Side-chain requirements for a nanobody against ComEA

A surface of short helices and loops confronts a binder with polar side chains and exposed backbone, groups that already form hydrogen bonds with water. Any group that the binder covers needs a replacement partner at a suitable distance and angle. This was the problem posed by competence protein ComEA from Pelagibaculum spongiae, represented here by what may be a single domain. Every structure and outcome described was computed, and no binding was measured.

Target sequence: MATAESSTKSTLAQTAVQAESVIDINQASAEQIADALKGVGLSKAQAIVAYREVHGPFVKAEELIKVKGIGQSTVAKNIQRIQINLQ

Starting nanobody (VHH) sequence: QVQLQESGGGLVQAGGSLRLSCAASRSTVSLFTMNWYRQPPGMQRELVATIGIGGTTKYADSVKGRFTISRDRARNTVYLQMNSLKPEDTGVYYCNARRYPSPYGPPEEYWGQGTQVTVSS

Here is the predicted structure of the unmutated complex.
Amino acid sequence: MATAESSTKSTLAQTAVQAESVIDINQASAEQIADALKGVGLSKAQAIVAYREVHGPFVKAEELIKVKGIGQSTVAKNIQRIQINLQ
Amino acid sequence: QVQLQESGGGLVQAGGSLRLSCAASRSTVSLFTMNWYRQPPGMQRELVATIGIGGTTKYADSVKGRFTISRDRARNTVYLQMNSLKPEDTGVYYCNARRYPSPYGPPEEYWGQGTQVTVSS
Repeated sequence: MATAESSTKSTLAQTAVQAESVIDINQASAEQIADALKGVGLSKAQAIVAYREVHGPFVKAEELIKVKGIGQSTVAKNIQRIQINLQ
Repeated sequence: QVQLQESGGGLVQAGGSLRLSCAASRSTVSLFTMNWYRQPPGMQRELVATIGIGGTTKYADSVKGRFTISRDRARNTVYLQMNSLKPEDTGVYYCNARRYPSPYGPPEEYWGQGTQVTVSS
């Protein structure tokens, strides 16, 4: 009864939260970035990786706009999938 | 293999200053971006400042204007000058060296052991 309901809801909530914070933009490979971010293919993902190699890790998600081909709308639709801080 | 060792942490009153140092064991660290992270009590480790290979610096909004990262390539050492300290700056500060040898593989990354900074009100 209550135990089964609680476990089911908790599992779904944990899954949703983890799915929305899937990748660390400063750790992920170009392929992982392209797989995780909507509207970001391999070419744009390679540009993201090239940017962080030259300029250092991103300090906030909005910095992605400086990468060629990445605009504010792309960042906004992916904001919950982008992790900047490490665990 | 690069080893990083932080120093310069301690207890300081709000408004005060500290200078953290991060000594690297190998000169190959000059090929890496150098980063300072901090972990406040009970919170996630967060990026505070970075200095790129060419010397470009970036800062988290919470520390902009108060903290300055610099590096001494001859001594293989990176510094974090921390001014106008606030209790919110309390945490363990970690030095990090990172580079991306391939866009398709994992980053090559080294961490120090951390140094405690405690800012009292």

Residues are numbered sequentially along each chain, not by an antibody convention. In the starting model, the binder's CDR2 and nearby framework lay against the target segment from His55 to Glu63, while CDR3 reached the region around target Asn26 and the helical residues Gln46, Val49, Arg52 and Glu53. Each variant was made from and compared with the incumbent, the best design up to that point.

1. The substitutions L31K, K58Q, G105V and E109Q were predicted to be strongly deleterious, and the variant could not be placed reliably on the target. In the incumbent, CDR2 Lys58 hydrogen-bonded to the backbone of target His55, Gly56 and Pro57 and formed a salt bridge with Glu63. In CDR3, Glu109 hydrogen-bonded to target Gln27 and Gly105 grazed Ser29, whereas CDR1 Leu31 had no regular partner. Losing the lysine's charge was a plausible cause, although it was not isolated here.

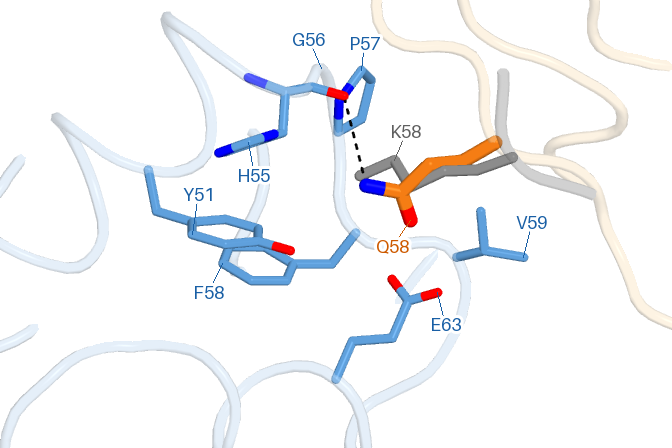
K58Q beside target His55, Gly56, Pro57 and Glu63, with the old side chain gray, the new one orange and target residues blue. Throughout, dashed lines are the polar contacts of just the one model drawn; the discussion ignores those that don't recur across predictions.

2. With I53N, Y100Q and P103Y, the modelled interface deteriorated severely. CDR3 Tyr100 had hydrogen-bonded to the backbone of target Asn26 and rested against Arg52 and Glu53. Its neighbour Pro103 had met target Val49 and made a backbone hydrogen bond with Ala30, while CDR2 Ile53 was peripheral. Exchanging a rigid proline for a bulky aromatic residue may have reshaped the loop, but no dependable pose emerged to show this.

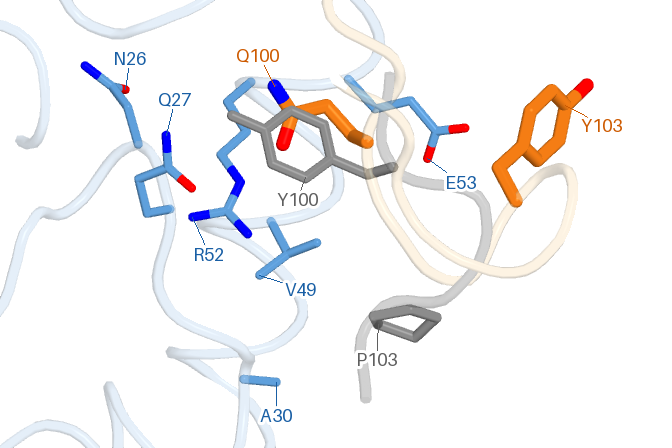
Y100Q and P103Y laid onto the earlier pose, near target Asn26, Ala30, Val49, Arg52 and Glu53.

3. K58Q alone was predicted to destabilize the complex greatly, leaving its arrangement uncertain. A lysine's ammonium group can donate hydrogen bonds to several backbone carbonyls while pairing with a carboxylate such as that of target Glu63. Glutamine, shorter and neutral, presumably could not do both. This substitution could by itself account for the first variant's outcome.

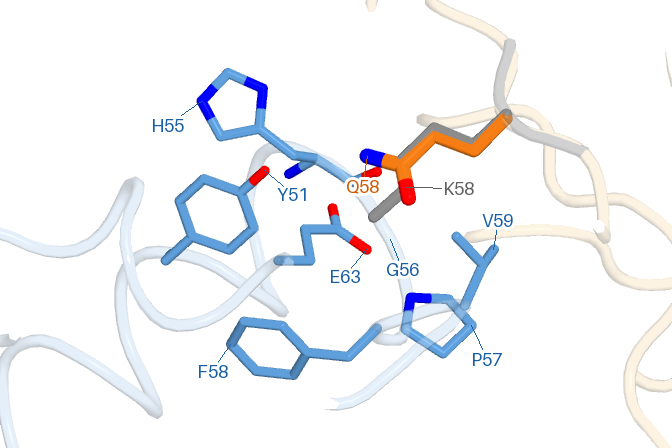
K58Q laid onto the earlier pose, with target His55, Gly56, Pro57, Val59 and Glu63.

4. The combination I53T, Y100N, Y104N and E109N was predicted to be beneficial, and it became the incumbent. Binder Asn100 exchanged the tyrosine's contacts for a backbone hydrogen bond with target Glu53, and binder Arg98 now bonded to the Asn26 backbone, despite lying near the like-charged target Arg52. Binder Tyr104 had touched target Glu31 and hydrogen-bonded to Gln46; Asn104 instead nestled against Ala30 and Gln46 and formed a backbone bond with Ala30. Binder Asn109 kept the bond to target Gln27, Thr53 stayed peripheral, and framework Leu47 lost its backbone bond to target Asn85. Smaller side chains may have let CDR3 settle against the target backbone, though no single substitution could be credited.

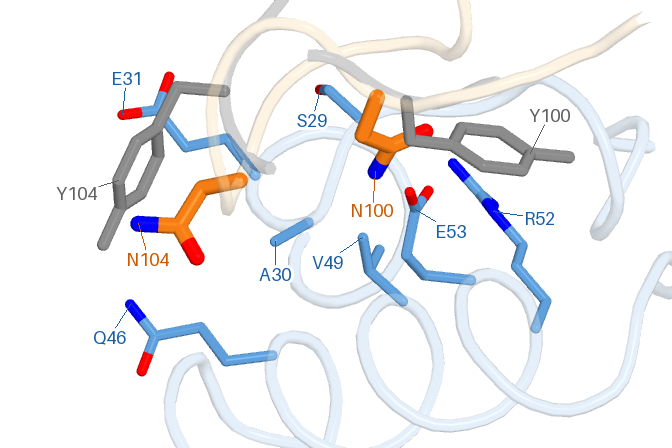
Y100N and Y104N among target Ala30, Glu31, Gln46, Arg52 and Glu53.

5. T33I, K58R, P103V and N104Y together were predicted to be highly deleterious, with no trustworthy binding mode. CDR1 Thr33 had lain against target Gly56, and binder Pro103 now only brushed target Val49. Arginine preserved the charge at binder position 58, but its broad guanidinium group may have fitted the backbone site poorly. The return of tyrosine at 104 was another possible cause.

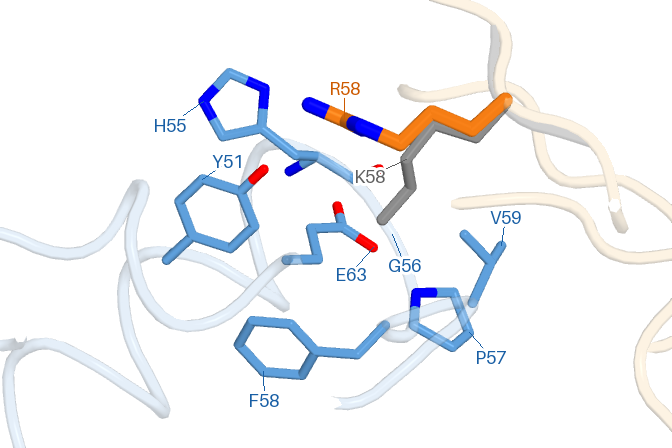
K58R laid onto the earlier pose, near target His55, Gly56, Pro57 and Glu63.

6. T56S, K58E, Y59D and P106E were predicted to destabilize the complex severely, and the model settled on no clear orientation. Binder Thr56, Tyr59 and Pro106 had made only glancing contacts. The likeliest culprit was the charge reversal at 58, which would set a carboxylate against target Glu63 and the carbonyls that the lysine had served.

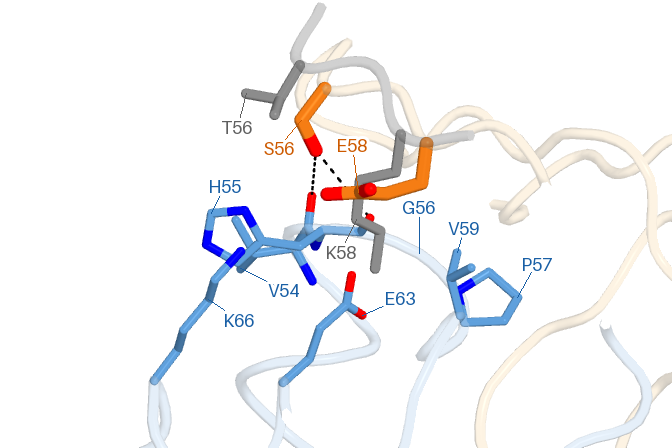
K58E and T56S with target Val54, His55, Gly56, Pro57, Glu63 and Lys66.

7. On introduction of T33A, T50S, Y59H and P107D, the modelled interface deteriorated sharply. Binder Thr33 had covered target Gly56, Thr50 and Tyr59 had touched the same loop lightly, and CDR3 Pro107 had lain against target Gln27 with a backbone hydrogen bond. No reliable pose remained even though Lys58 was intact, so the lysine alone was evidently insufficient.

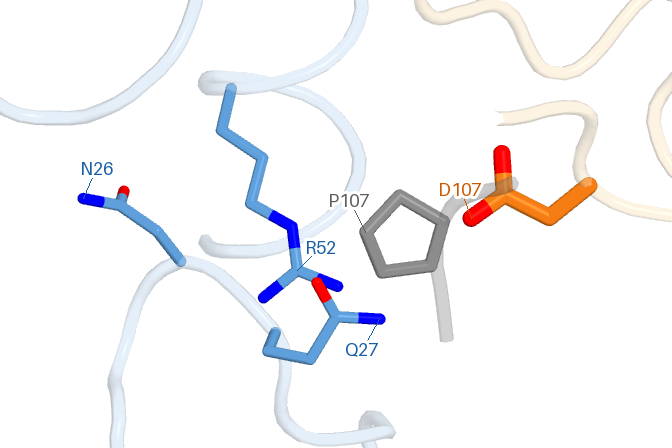
P107D laid onto the earlier pose, beside target Asn26, Gln27 and Arg52.

8. L31K, P101R and S102L were predicted to stabilize the complex and were carried forward. None of these CDR1 and CDR3 positions engaged the target consistently before or after, and the only addition was contact between binder Lys58 and target Val59. The contacts did not explain the gain, which may have reflected loop conformation.

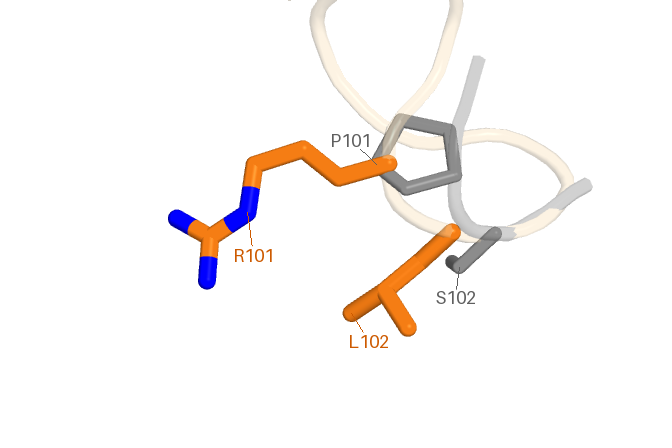
S102L and P101R, with no target residue near enough to be drawn.

9. The single substitution V29F was predicted to be beneficial and joined the incumbent. Neither side chain at this CDR1 position made lasting contact with the target. Elsewhere, backbone hydrogen bonds appeared between binder Thr53 and target Val54 and between binder Pro107 and target Gln27, while one between framework Arg45 and target Leu86 disappeared. The larger ring may have acted indirectly, by altering packing within the nanobody.

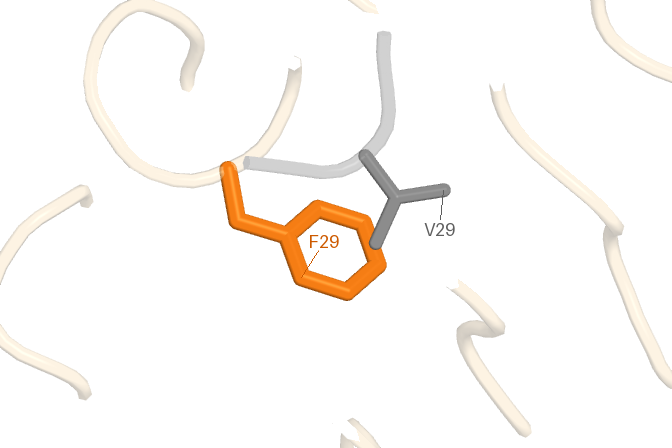
V29F, with no target residue within drawing range.

10. K58Q, introduced into this incumbent, was predicted to be strongly deleterious, again without a credible pose. The lysine had still bridged the target's His55–Pro57 backbone and Glu63. The gains made elsewhere had apparently not reduced the dependence on it.

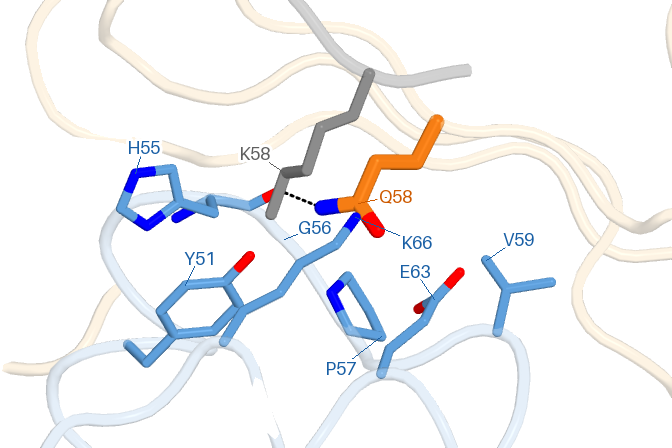
K58Q near target Tyr51, His55, Gly56, Pro57 and Glu63.

11. With N104R, G105L, P106D and P107I in CDR3, the modelled interface deteriorated greatly. Binder Arg104 abandoned target Ala30 and Gln46, and Asp106 found no partner. Binder Leu105 touched target Val49 but lacked the glycine's backbone bond to Arg52, and Ile107 remained against target Gln27 without the proline's backbone bond. New contacts from binder Asn100 to target Val49 and Arg52 did not compensate, suggesting that backbone positioning mattered more than added hydrophobic bulk.

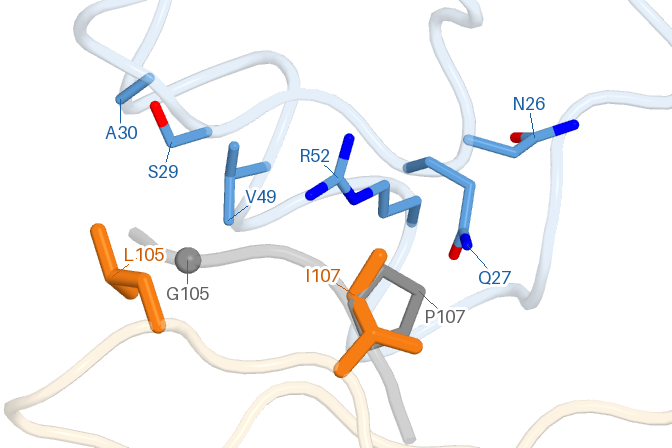
P107I and G105L with target Gln27, Ser29, Ala30, Val49 and Arg52.

12. N104Y on its own was predicted to destabilize the complex substantially. Whereas the asparagine had fitted against target Ala30 and Gln46, the tyrosine merely skimmed Ser29. The backbone bond to Ala30 vanished, as did those from binder Gly105 to target Arg52 and binder Pro107 to target Gln27. Tyrosine had been accommodated in the starting design, so the ring probably conflicted with the later arrangement of CDR3 in particular.

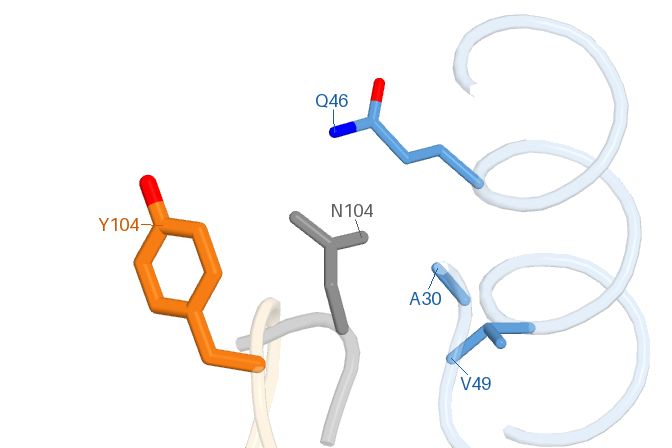
N104Y beside target Ala30, Gln46 and Val49.

13. K58H, Y59A, R98L and R99K were predicted to be severely deleterious, and the binder's placement became indeterminate. Histidine is short and mostly neutral, and so was an unlikely stand-in for Lys58. Leucine at binder position 98 removed the like charge near target Arg52, but its side chain could not replace the arginine's bond to the Asn26 backbone. Binder Tyr59 and Arg99 had been marginal, and the individual effects could not be separated.

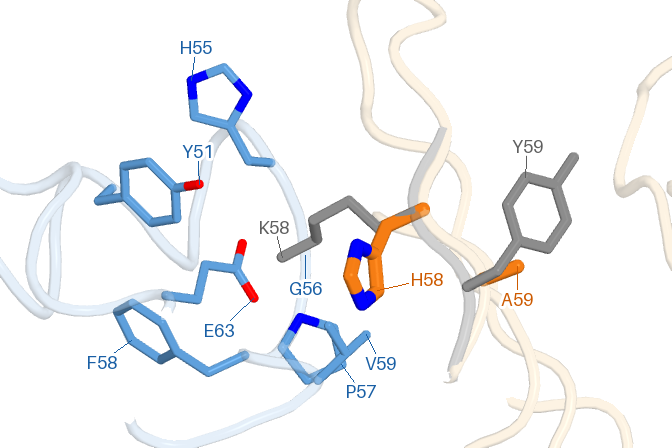
K58H and Y59A laid onto the earlier pose, near target His55, Gly56, Pro57, Val59 and Glu63.

14. Y59N was predicted to be deleterious, though less so than the preceding variant. Both residues at this CDR2 position only grazed target Val59, so direct contacts offered no explanation. The aromatic ring may have supported the strand that carries Lys58.

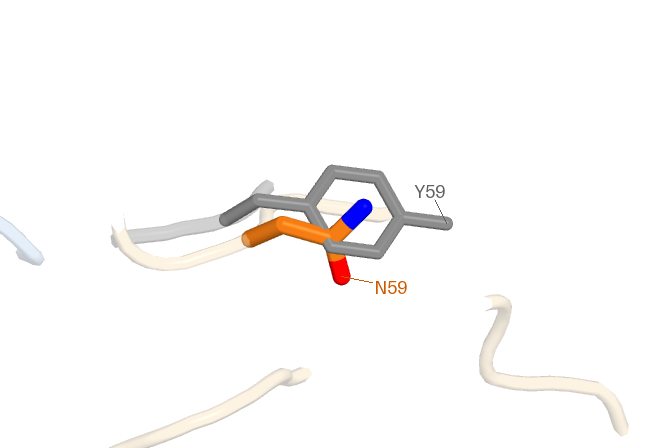
Y59N, with no target residue close enough to appear.

15. Under T53D, G105S and P106G, the modelled interface deteriorated markedly. Binder Asp53 lost the backbone bond to target Val54, and Ser105 lost that to target Arg52, while Gly106 kept only slight contact with target Gln27. The unchanged Asn104 also parted from target Ala30. Glycine permits backbone angles that other residues resist and proline restricts them, so changing both may have disturbed the CDR3 turn.

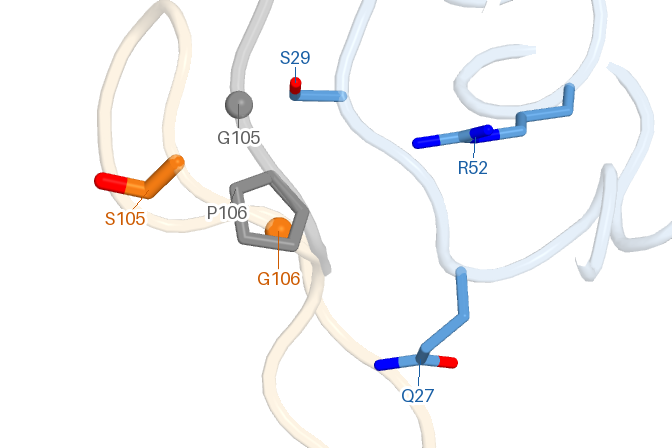
P106G and G105S near target Gln27, Ser29 and Arg52.

16. K58N, G105V and P106I were predicted to destabilize the complex heavily, and no convincing arrangement was found. Asparagine lacked the lysine's reach and its charge for target Glu63. The branched residues at 105 and 106 may also have distorted the turn that bonded to target Arg52.

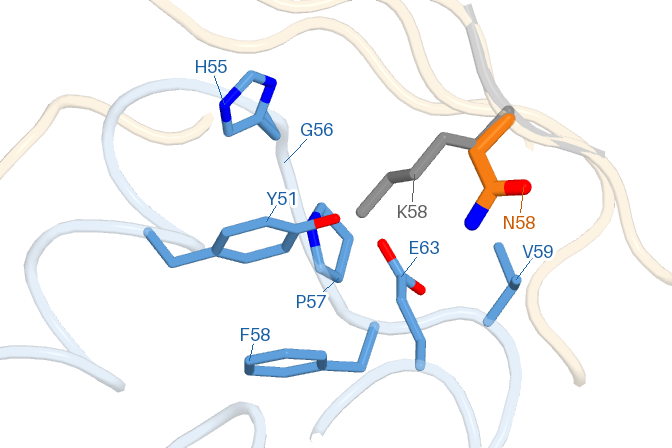
K58N laid onto the earlier pose, with target His55, Gly56, Pro57 and Glu63.

17. Y59L, P106Q and P107G were predicted to be strongly deleterious, leaving the pose unresolved. Binder Pro106 had only skirted target Gln27, Ser29 and Arg52, but Pro107 had rested on Gln27 and bonded to it through the backbone. Removing both prolines probably loosened CDR3, and the loss of binder Tyr59 may have added to the cost.

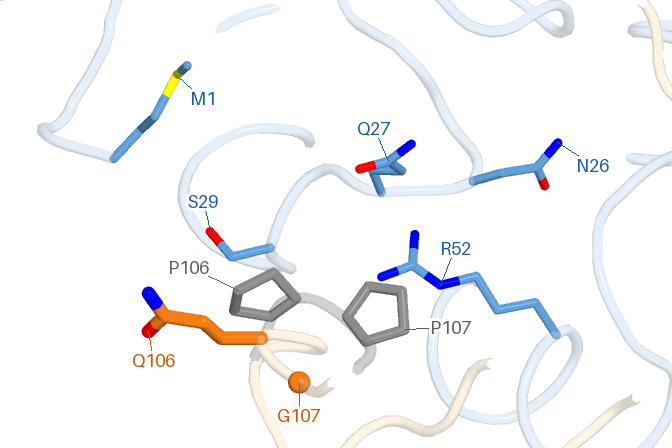
P106Q and P107G near target Asn26, Gln27, Ser29 and Arg52.

18. With T33I, K58Q and N104Y, the modelled interface deteriorated drastically and the binder had no well-defined position. K58Q and N104Y had each been predicted to be costly alone, at the target's Glu63 and Ala30 patches respectively. Nothing could therefore be concluded about isoleucine opposite target Gly56.

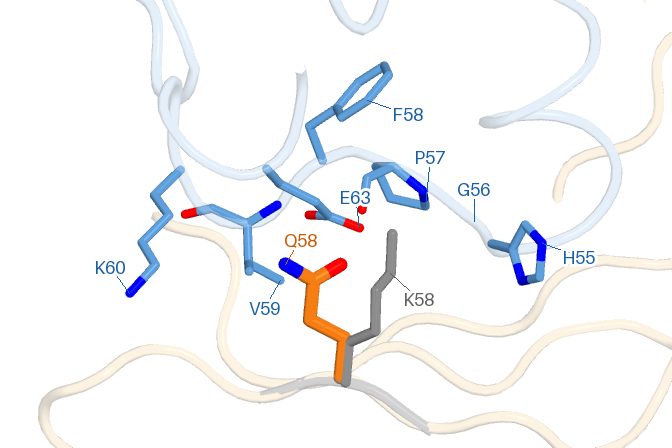
K58Q laid onto the earlier pose, beside target His55, Gly56, Pro57, Lys60 and Glu63.

The best design overall was variant 9, which carried V29F, L31K, I53T, Y100N, P101R, S102L, Y104N and E109N. It was predicted to be far better than the starting nanobody, although its interface was modelled with only moderate confidence.

Final sequence: QVQLQESGGGLVQAGGSLRLSCAASRSTFSKFTMNWYRQPPGMQRELVATIGTGGTTKYADSVKGRFTISRDRARNTVYLQMNSLKPEDTGVYYCNARRNRLPNGPPENYWGQGTQVTVSS

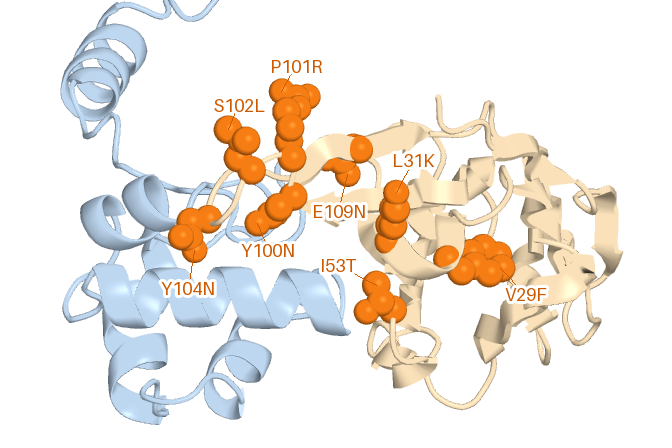
The final complex, with the target pale blue, the binder pale orange and side chains that differ from the start shown as orange spheres.

The predictions favored a binder that satisfied this target's exposed backbone in two regions. At the first, binder position 58 needed lysine to link the His55–Pro57 backbone with Glu63; every variant that replaced it fared far worse, although only glutamine was tested alone. Around it, binder Thr33, Asn35 and Leu47 covered the same target loop, Thr53 bonded to target Val54, and Asp61 formed a salt bridge with target Lys60.

At the second, the favored CDR3 had a small polar residue, Asn104, against target Ala30 and Gln46, followed by a glycine and two prolines that presented backbone to target Arg52 and Gln27. Binder Arg98, Asn100 and Asn109 added hydrogen bonds to target Asn26, Glu53 and Gln27, respectively, although their separate contributions were not established. Away from direct contact, the models preferred phenylalanine to valine at binder position 29 and tyrosine to asparagine at 59. The changes they disfavored were replacing Lys58, putting a bulky side chain at 104 in this loop arrangement, and rewriting the glycine–proline turn from 105 to 107.